Designing a nanobody against archaeal Rpo11

This site on Rpo11, a subunit of archaeal DNA-directed RNA polymerase, offers little hydrophobic surface to bury. It consists mostly of lysines, asparagines and acidic residues, so a binder must compete with water for polar groups.

Target sequence: MPVKVLARDANELKVRFIGESHTSLQALREALNNDKNVEYANYFPGHPDLDEPEFFIRTLKKTDPADLLMKLVAEIKADFGSLKI

Starting nanobody: QVQLQESGGGLVQAGSSLRLACAATGSLSSDYAIGWYRQAPGKQRGMVAIITSDGDTSYADSVKGRFTISRDNAKNTVYLQMNSLKPEDTATYYCHAKDVTTIGGRNRATDYWGQGTQVTVSS

The predicted pose of the binder on its target:
């Protein structure tokens, strides 16, 4: 699923997800905020002309927010795959 | 159940130091973050400093180089050493813990907050 990186530094990441459901974004926010290395994560309404939400992540010093995001996205996708029965 | 009790607040002059303590009673897991947030009147509550169970930290830009967070595992207490205090550091300081357990292969965080301690820095 494509994402657009809007801003990035060592401990902050702002991205826009393209075509993701609100259910998926809520699951991701919960997983991020349940991690001890995440200071804050949330998503906000996107630019009025685009309607797509912007996701913001701030992590502690030793944690790369992009690496953590990719890990948690993969875990969430695996969970959805296991629920096909 | 975890309870957090702050101490060490007070009224001081600019340039002074204070040390806040947050004593945790009860049992935090092996996987937690604990630290300090502050809120001044008319402002949103903001992070000041956080330390994790494995020693990672974060500081707000406005306090870097002046404040140091530390943990005494034997006393189950987290300290915030605040040096070179400024009037803009005036706020209620809250201890916060994010205690993480794994349920069903997923992290579940529980948030605990202290009652707050006032720090007032006069010019």
């Amino acid at each position: 699923m494509p994402v657009k990186v809007l801003a990035r530094d060592a401990n902050e990441l702002k991205v826009r997800f393209i075509g993701e459901s609100h259910t998926s974004l809520q699951a991701l926010r919960e997983a991020l905020n349940n991690d001890k290395n995440v200071e804050y994560a949330n998503y906000f309404p996107g630019h009025p002309d685009l309607d797509e939400p912007e996701f913001f992540i701030r992590t502690l010093k030793k944690t790369d927010p992009a690496d953590l995001l990719m890990k948690l996205v993969a875990e969430i996708k695996a969970d959805f795959g296991s629920l096909k029965i | 159940q975890v309870q957090l009790q702050e101490s060490g607040g007070g009224l001081v002059q600019a340039g002074s130091s204070l040390r806040l303590a947050c004593a945790a009673t009860g049992s935090l897991s092996s996987d937690y973050a604990i630290g300090w947030y502050r809120q001044a009147p008319g402002k949103q509550r903001g992070m000041v400093a956080i330390i994790t169970s494995d020693g990672d930290t974060s500081y707000a830009d406005s306090v870097k180089g002046r404040f140091t967070i530390s943990r005494d595992n034997a006393k189950n207490t987290v300290y915030l050493q605040m040096n070179s205090l400024k009037p803009e550091d005036t706020a209620t300081y809250y201890c916060h813990a994010k205690d993480v357990t794994t349920i069903g292969g997923r992290n579940r965080a529980t948030d605990y907050w202290g009652q707050g301690t006032q720090v007032t820095v006069s010019s």

The structures and binding changes described here are all predicted, not measured. Numbering runs sequentially along each chain, without an antibody scheme. Each round changes the nanobody and is judged against the incumbent, the best design so far.

Round 1. At first pass, p.Ile50Val + p.Asp56Asn + p.Lys98Tyr is predicted to hurt binding badly. In the incumbent, CDR3 Lys98 hydrogen-bonds to the backbone of target Asn33, Asp35 and Val38, an arrangement a tyrosine hydroxyl could hardly reproduce. The variant has no reliable pose, however, and the two CDR2 changes beside target Leu60 may also contribute.

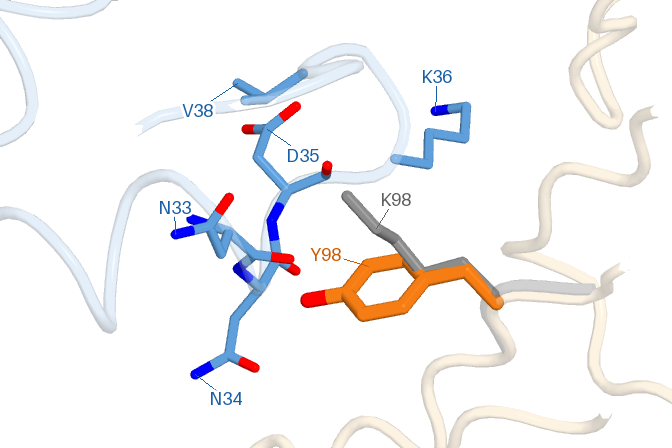
The p.Lys98Tyr change overlaid on the incumbent's pose, with the old side chain gray, the new one orange, and target residues including Asn33, Asp35 and Val38 blue. Here and below, any dashes link polar atoms that lie close in one sampled model; the discussion ignores those that don't recur across predictions.

Round 2. The p.Ile50Leu + p.Ala109Asn variant's computed affinity falls steeply. Binder Ile50 rests against target Glu39 and Leu60, while Ala109 lies against target Asn34 and bonds to it through its own backbone. Altered branching or extra bulk could spoil these fits, but the new contacts cannot be assigned with confidence.

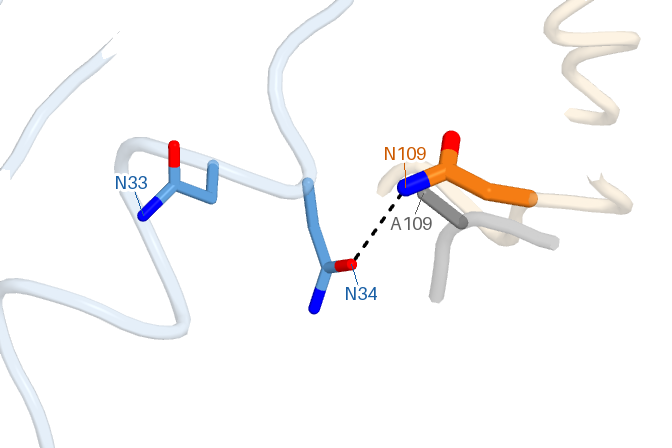
The p.Ala109Asn change beside target Asn33 and Asn34.

Round 3. The change is p.Ile50Arg + p.Arg106Lys + p.Arg108Lys, and the modelled hold is much looser. No convincing complex emerges. Both lysines conserve charge, including the one replacing the salt-bridge partner of target Asp79, so my suspicion falls on putting a long, charged arginine against target Leu60.

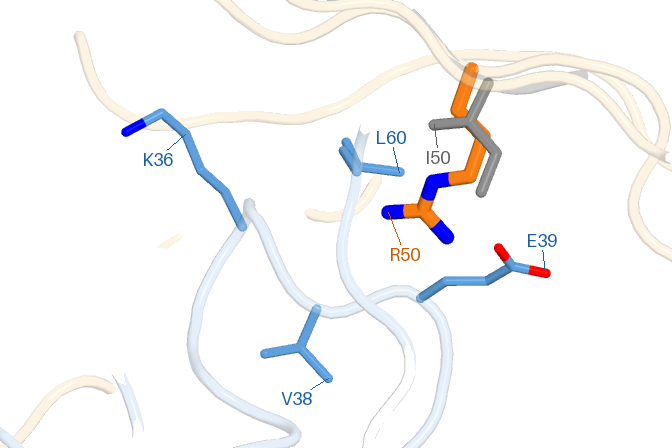
The p.Ile50Arg change with target Lys36, Val38, Glu39 and Leu60.

Round 4. The p.Asp56Val + p.Lys98Gln + p.Arg106Ile combination severely compromises predicted affinity. It removes the side chains that bond to the backbone of target Lys62, to the backbone around Asp35, and to Asp79. Losing charged anchors across the site plausibly explains why the nanobody finds no definite position.

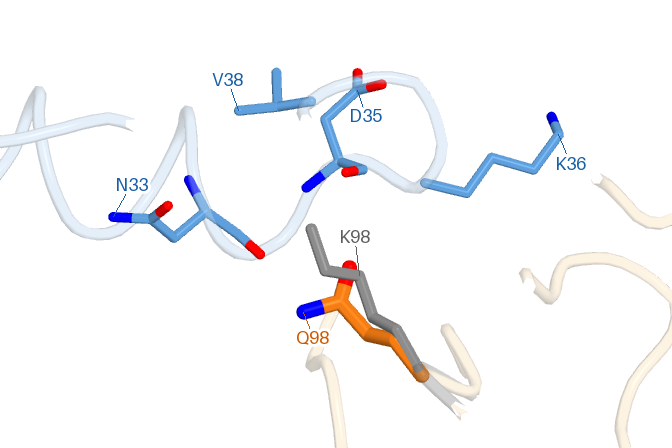
The p.Lys98Gln change on the incumbent's pose, near target Asn33, Asp35 and Val38.

Round 5. On a quick look, p.Ala33Gln + p.Ser58Ala is predicted to help binding. Binder Ala33, in CDR1, only grazes target Lys36, whereas glutamine reaches far enough to hydrogen-bond to the backbone of Lys36 and Val38. Binder Ala58 keeps serine's contact with target Leu60, and Asp56 gains a bond to the backbone of target Lys61. The new hydrogen bonds are a likely explanation, though neither change is tested alone. Both pass into the new incumbent.

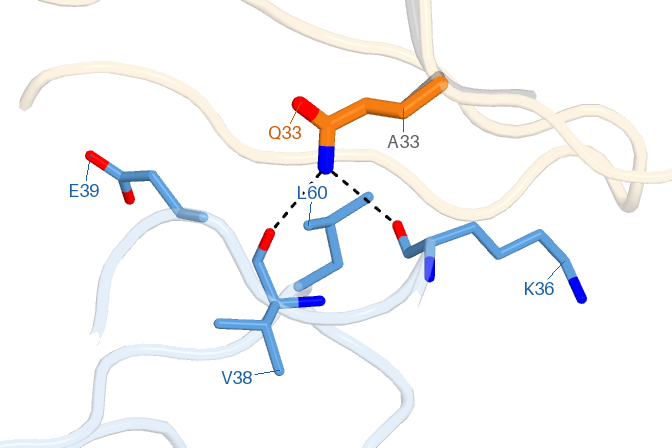
The p.Ala33Gln change with target Lys36, Val38, Glu39 and Leu60.

Round 6. The p.Asp31Tyr + p.Lys98Ser variant's expected affinity drops sharply. Tyrosine cannot keep binder Asp31's salt bridge to target Lys36, and serine is probably too short to reach the backbone that binder Lys98 holds. Either loss could account for the lack of a credible pose.

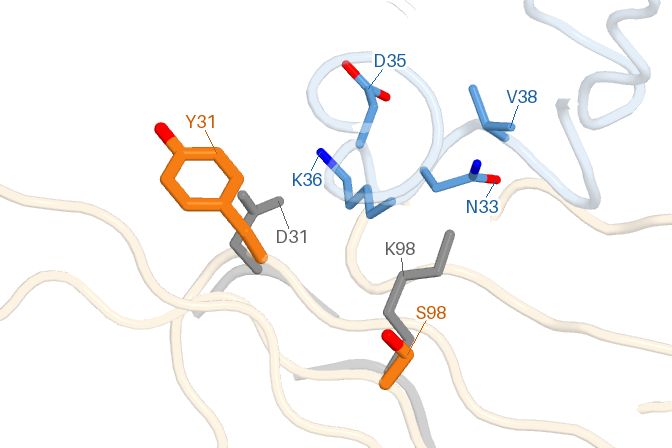
The p.Lys98Ser and p.Asp31Tyr changes on the incumbent's pose, with target Asn33, Asp35, Lys36 and Val38.

Round 7. With p.Ser53Val + p.Val100Asn + p.Ala109Pro, the computed grip is far weaker. Binder Ser53 scarcely meets the target, but Val100 leans on target Lys36 and Ala109 makes a backbone bond to target Asn34. Proline lacks an amide hydrogen and restricts the chain, so it may disrupt CDR3, although the resulting pose is too uncertain to tell.

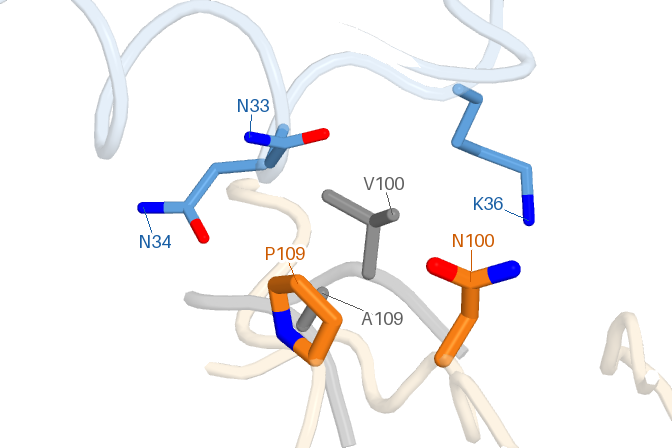
The p.Ala109Pro and p.Val100Asn changes near target Asn33, Asn34 and Lys36.

Round 8. The p.Ile50Val + p.Asp54Phe pair costs a great deal of predicted affinity. Binder Asp54 shares target Lys36 with binder Asp31, and phenylalanine removes its half of that charge pairing. Valine also shortens the side chain facing target Glu39 and Leu60. No dependable pose results, and this round cannot separate the two effects.

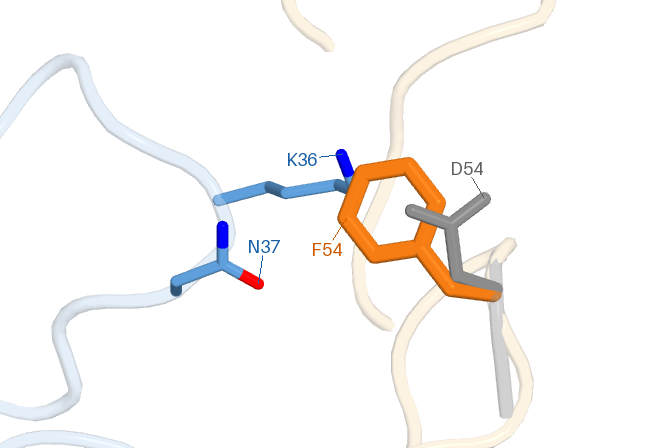
The p.Asp54Phe change on the incumbent's pose, beside target Lys36 and Asn37.

Round 9. In brief, p.Asp54Gln + p.Asp56Tyr looks very damaging to modelled binding. Glutamine stays polar but cannot form a salt bridge with target Lys36. Tyrosine puts a ring where a compact carboxylate bonds to the backbone of target Lys61 and Lys62. The docking becomes uncertain, perhaps because CDR2 loses purchase on both loops.

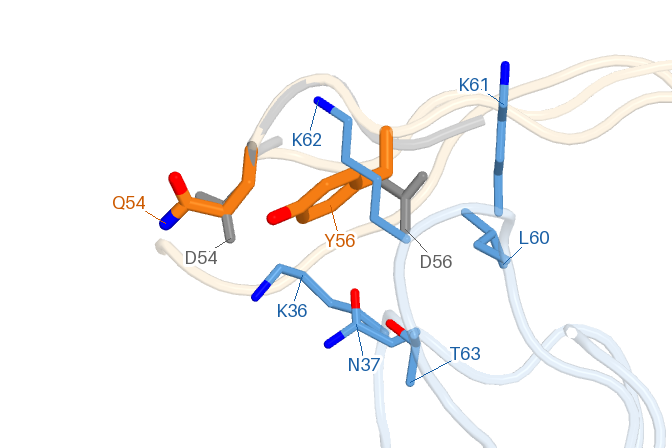
The p.Asp56Tyr and p.Asp54Gln changes on the incumbent's pose, with target Lys36, Lys61 and Lys62.

Round 10. The p.Gln33Glu + p.Thr57Tyr variant's predicted affinity decreases greatly, with no trustworthy pose. Glutamate has glutamine's shape but no amide to donate hydrogen bonds, which may matter against the backbone of target Lys36 and Val38. Binder Thr57 pairs with target Lys61 backbone to backbone, which says little about tyrosine's effect.

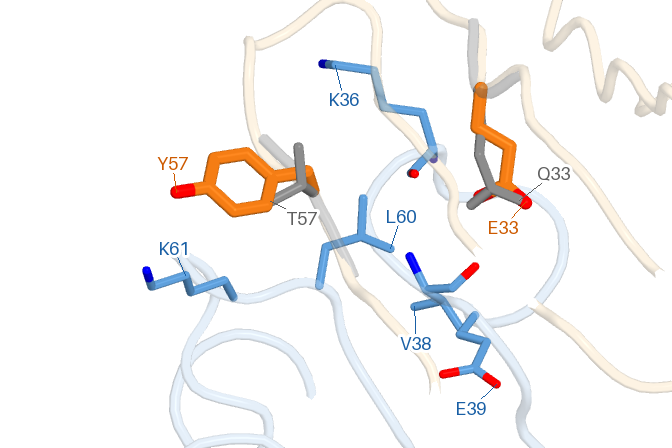
The p.Gln33Glu and p.Thr57Tyr changes on the incumbent's pose, with target Lys36, Val38 and Lys61.

Round 11. The change is p.Asp31Ile + p.Asp54Ile + p.Arg108Gln, and the expected hold is much looser. Binder Arg108 only brushes target Asn34, but the isoleucines remove both salt bridges to target Lys36. Leaving that charge unpartnered is the likelier reason no clear complex forms.

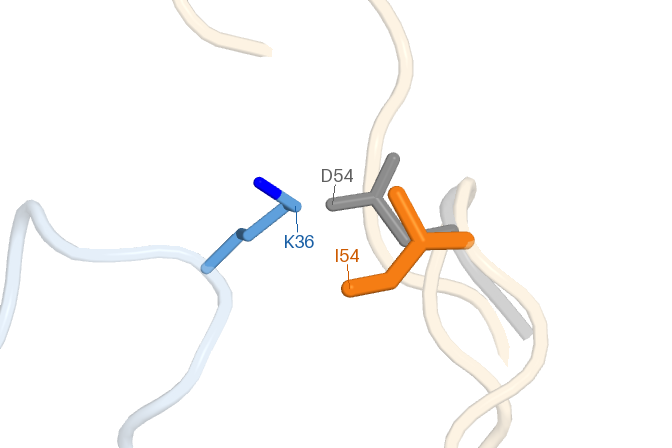
The p.Asp54Ile change on the incumbent's pose, next to target Lys36.

Round 12. The p.Asp56Val + p.Ala58Ile + p.Arg108His combination strongly erodes computed affinity. Valine's side chain cannot hydrogen-bond to the backbone of target Lys61 and Lys62, and isoleucine may crowd target Leu60 where serine and alanine both fit. Without a firm pose, both ideas remain inferences.

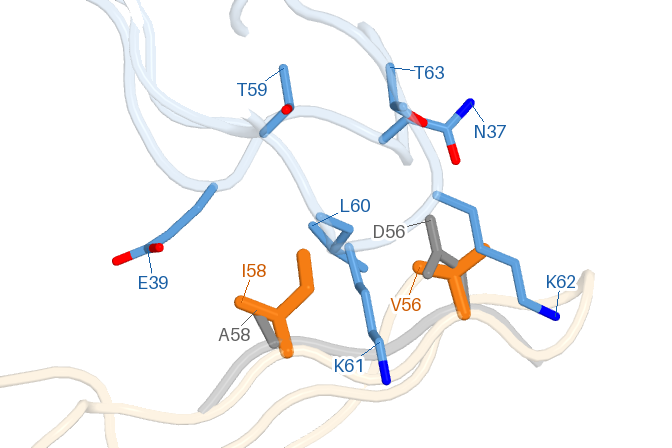
The p.Asp56Val and p.Ala58Ile changes on the incumbent's pose, near target Leu60, Lys61 and Lys62.

Round 13. A first reading of p.Tyr32Glu + p.Thr57Ile + p.Asn107Thr predicts much poorer binding. Binder Asn107 nestles against target Asn34 and bonds to it through its own backbone, a geometry that branched threonine might disturb. Binder Tyr32 hardly reaches the target but could support CDR1. The variant cannot be placed reliably.

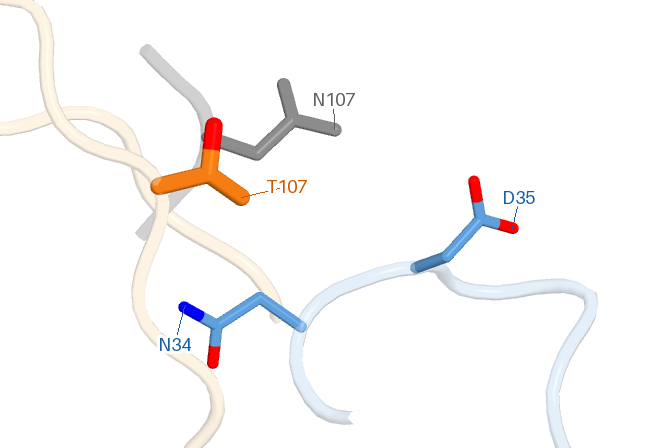
The p.Asn107Thr change beside target Asn34 and Asp35.

Round 14. The p.Tyr32Thr + p.Thr57Ser + p.Asn107His variant's modelled affinity is far lower. Different substitutions at the same three positions again leave the pose unresolved. Their hydrogen bonds to target Lys61 and Asn34 use the binder's backbone, so the contacts do not readily explain a loss this large.

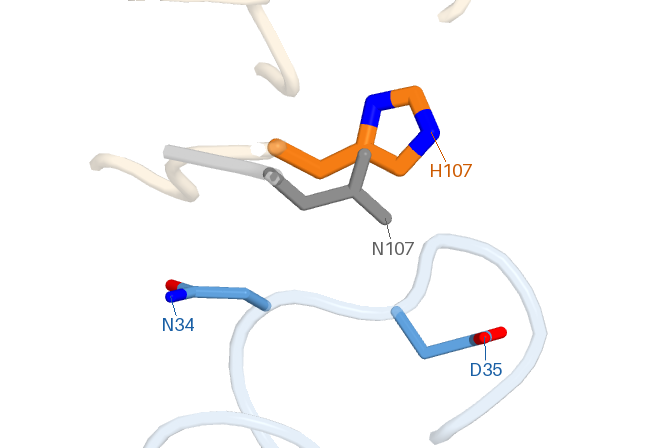
The p.Asn107His change beside target Asn34 and Asp35.

Round 15. With p.Ile50Val + p.Thr57Trp + p.Thr102Lys, the predicted hold is tighter. Binder Trp57 keeps the backbone bond to target Lys61 and adds packing against Lys61 and Lys62, whose methylene chains suit an aromatic face. Binder Gly55 gains a backbone bond to target Lys62, and Asp56 a bond to target Thr63. Some packing goes: Val50 keeps target Leu60 but loses Glu39, while binder Thr52 and Asp56 stop pressing on Leu60 and Lys61, respectively. Neither residue at binder position 102 makes a steady contact.  Tryptophan is the plausible driver, though it is not isolated, and valine's presence here suggests that its companions caused the losses in rounds 1 and 8. All three changes are kept.

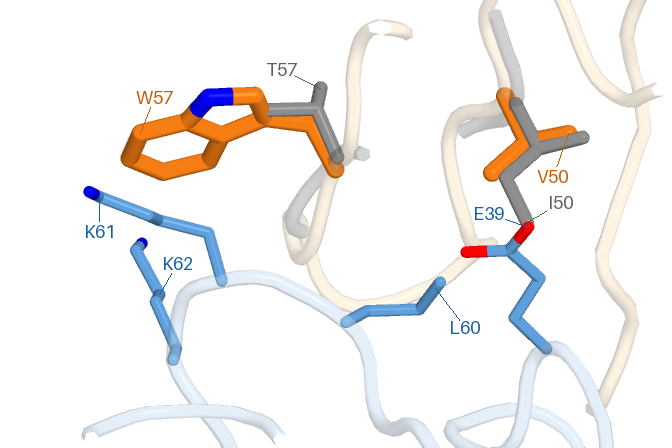
The p.Thr57Trp and p.Ile50Val changes with target Glu39, Leu60, Lys61 and Lys62.

Round 16. The p.Asp56Ser + p.Asn107Met + p.Arg108His combination heavily compromises predicted affinity and gives no settled pose. Binder Asp56 now bonds to target Lys61, Lys62 and Thr63, a network that short, neutral serine is unlikely to sustain. The two changes beside target Asn34 may add to the loss.

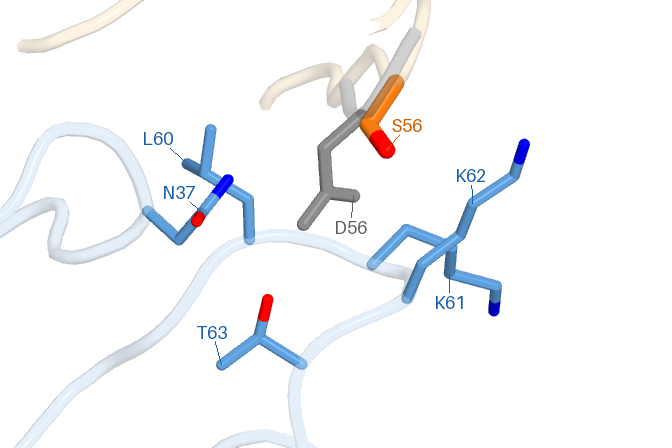
The p.Asp56Ser change on the incumbent's pose, with target Leu60 through Thr63.

The best design is the incumbent from round 15, carrying p.Ala33Gln + p.Ile50Val + p.Thr57Trp + p.Ser58Ala + p.Thr102Lys. It is predicted to bind far better than the start, with moderate confidence in its interface.

Final nanobody: QVQLQESGGGLVQAGSSLRLACAATGSLSSDYQIGWYRQAPGKQRGMVAVITSDGDWAYADSVKGRFTISRDNAKNTVYLQMNSLKPEDTATYYCHAKDVTKIGGRNRATDYWGQGTQVTVSS

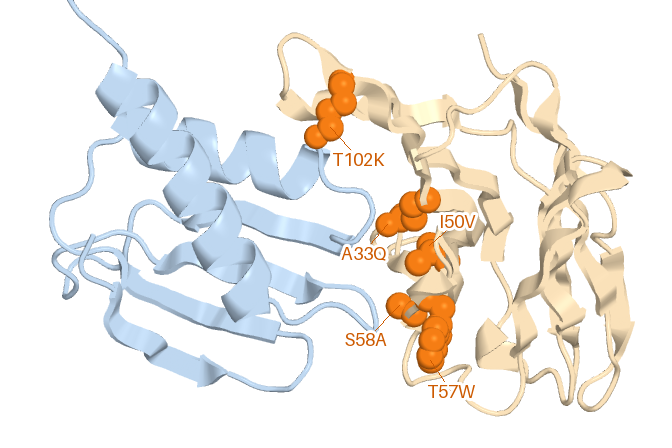
The final complex, with the target pale blue, the nanobody pale orange, and side chains that differ from the start as orange spheres.

The predictions favor a binder that satisfies this target's exposed backbone and partners its lysines. Binder Gln33 and Lys98 supply long hydrogen-bond donors to the backbone between target Asn33 and Val38, while Asp56 offers a compact carboxylate to the target loop from Lys61 to Thr63. Binder Asp31 and Asp54 pair with target Lys36, and Arg106 with target Asp79. Around these anchors, the favored design has tryptophan at 57 against target Lys61 and Lys62, modest aliphatic side chains at 50 and 58 against target Leu60, and Asn107 and Ala109 against target Asn34.

The predictions argue against neutralizing the charged anchors, or putting an acid at binder position 33, arginine at 50, bulk at 58 or proline at 109. Every round combines changes, so each of these single-position cautions is an inference.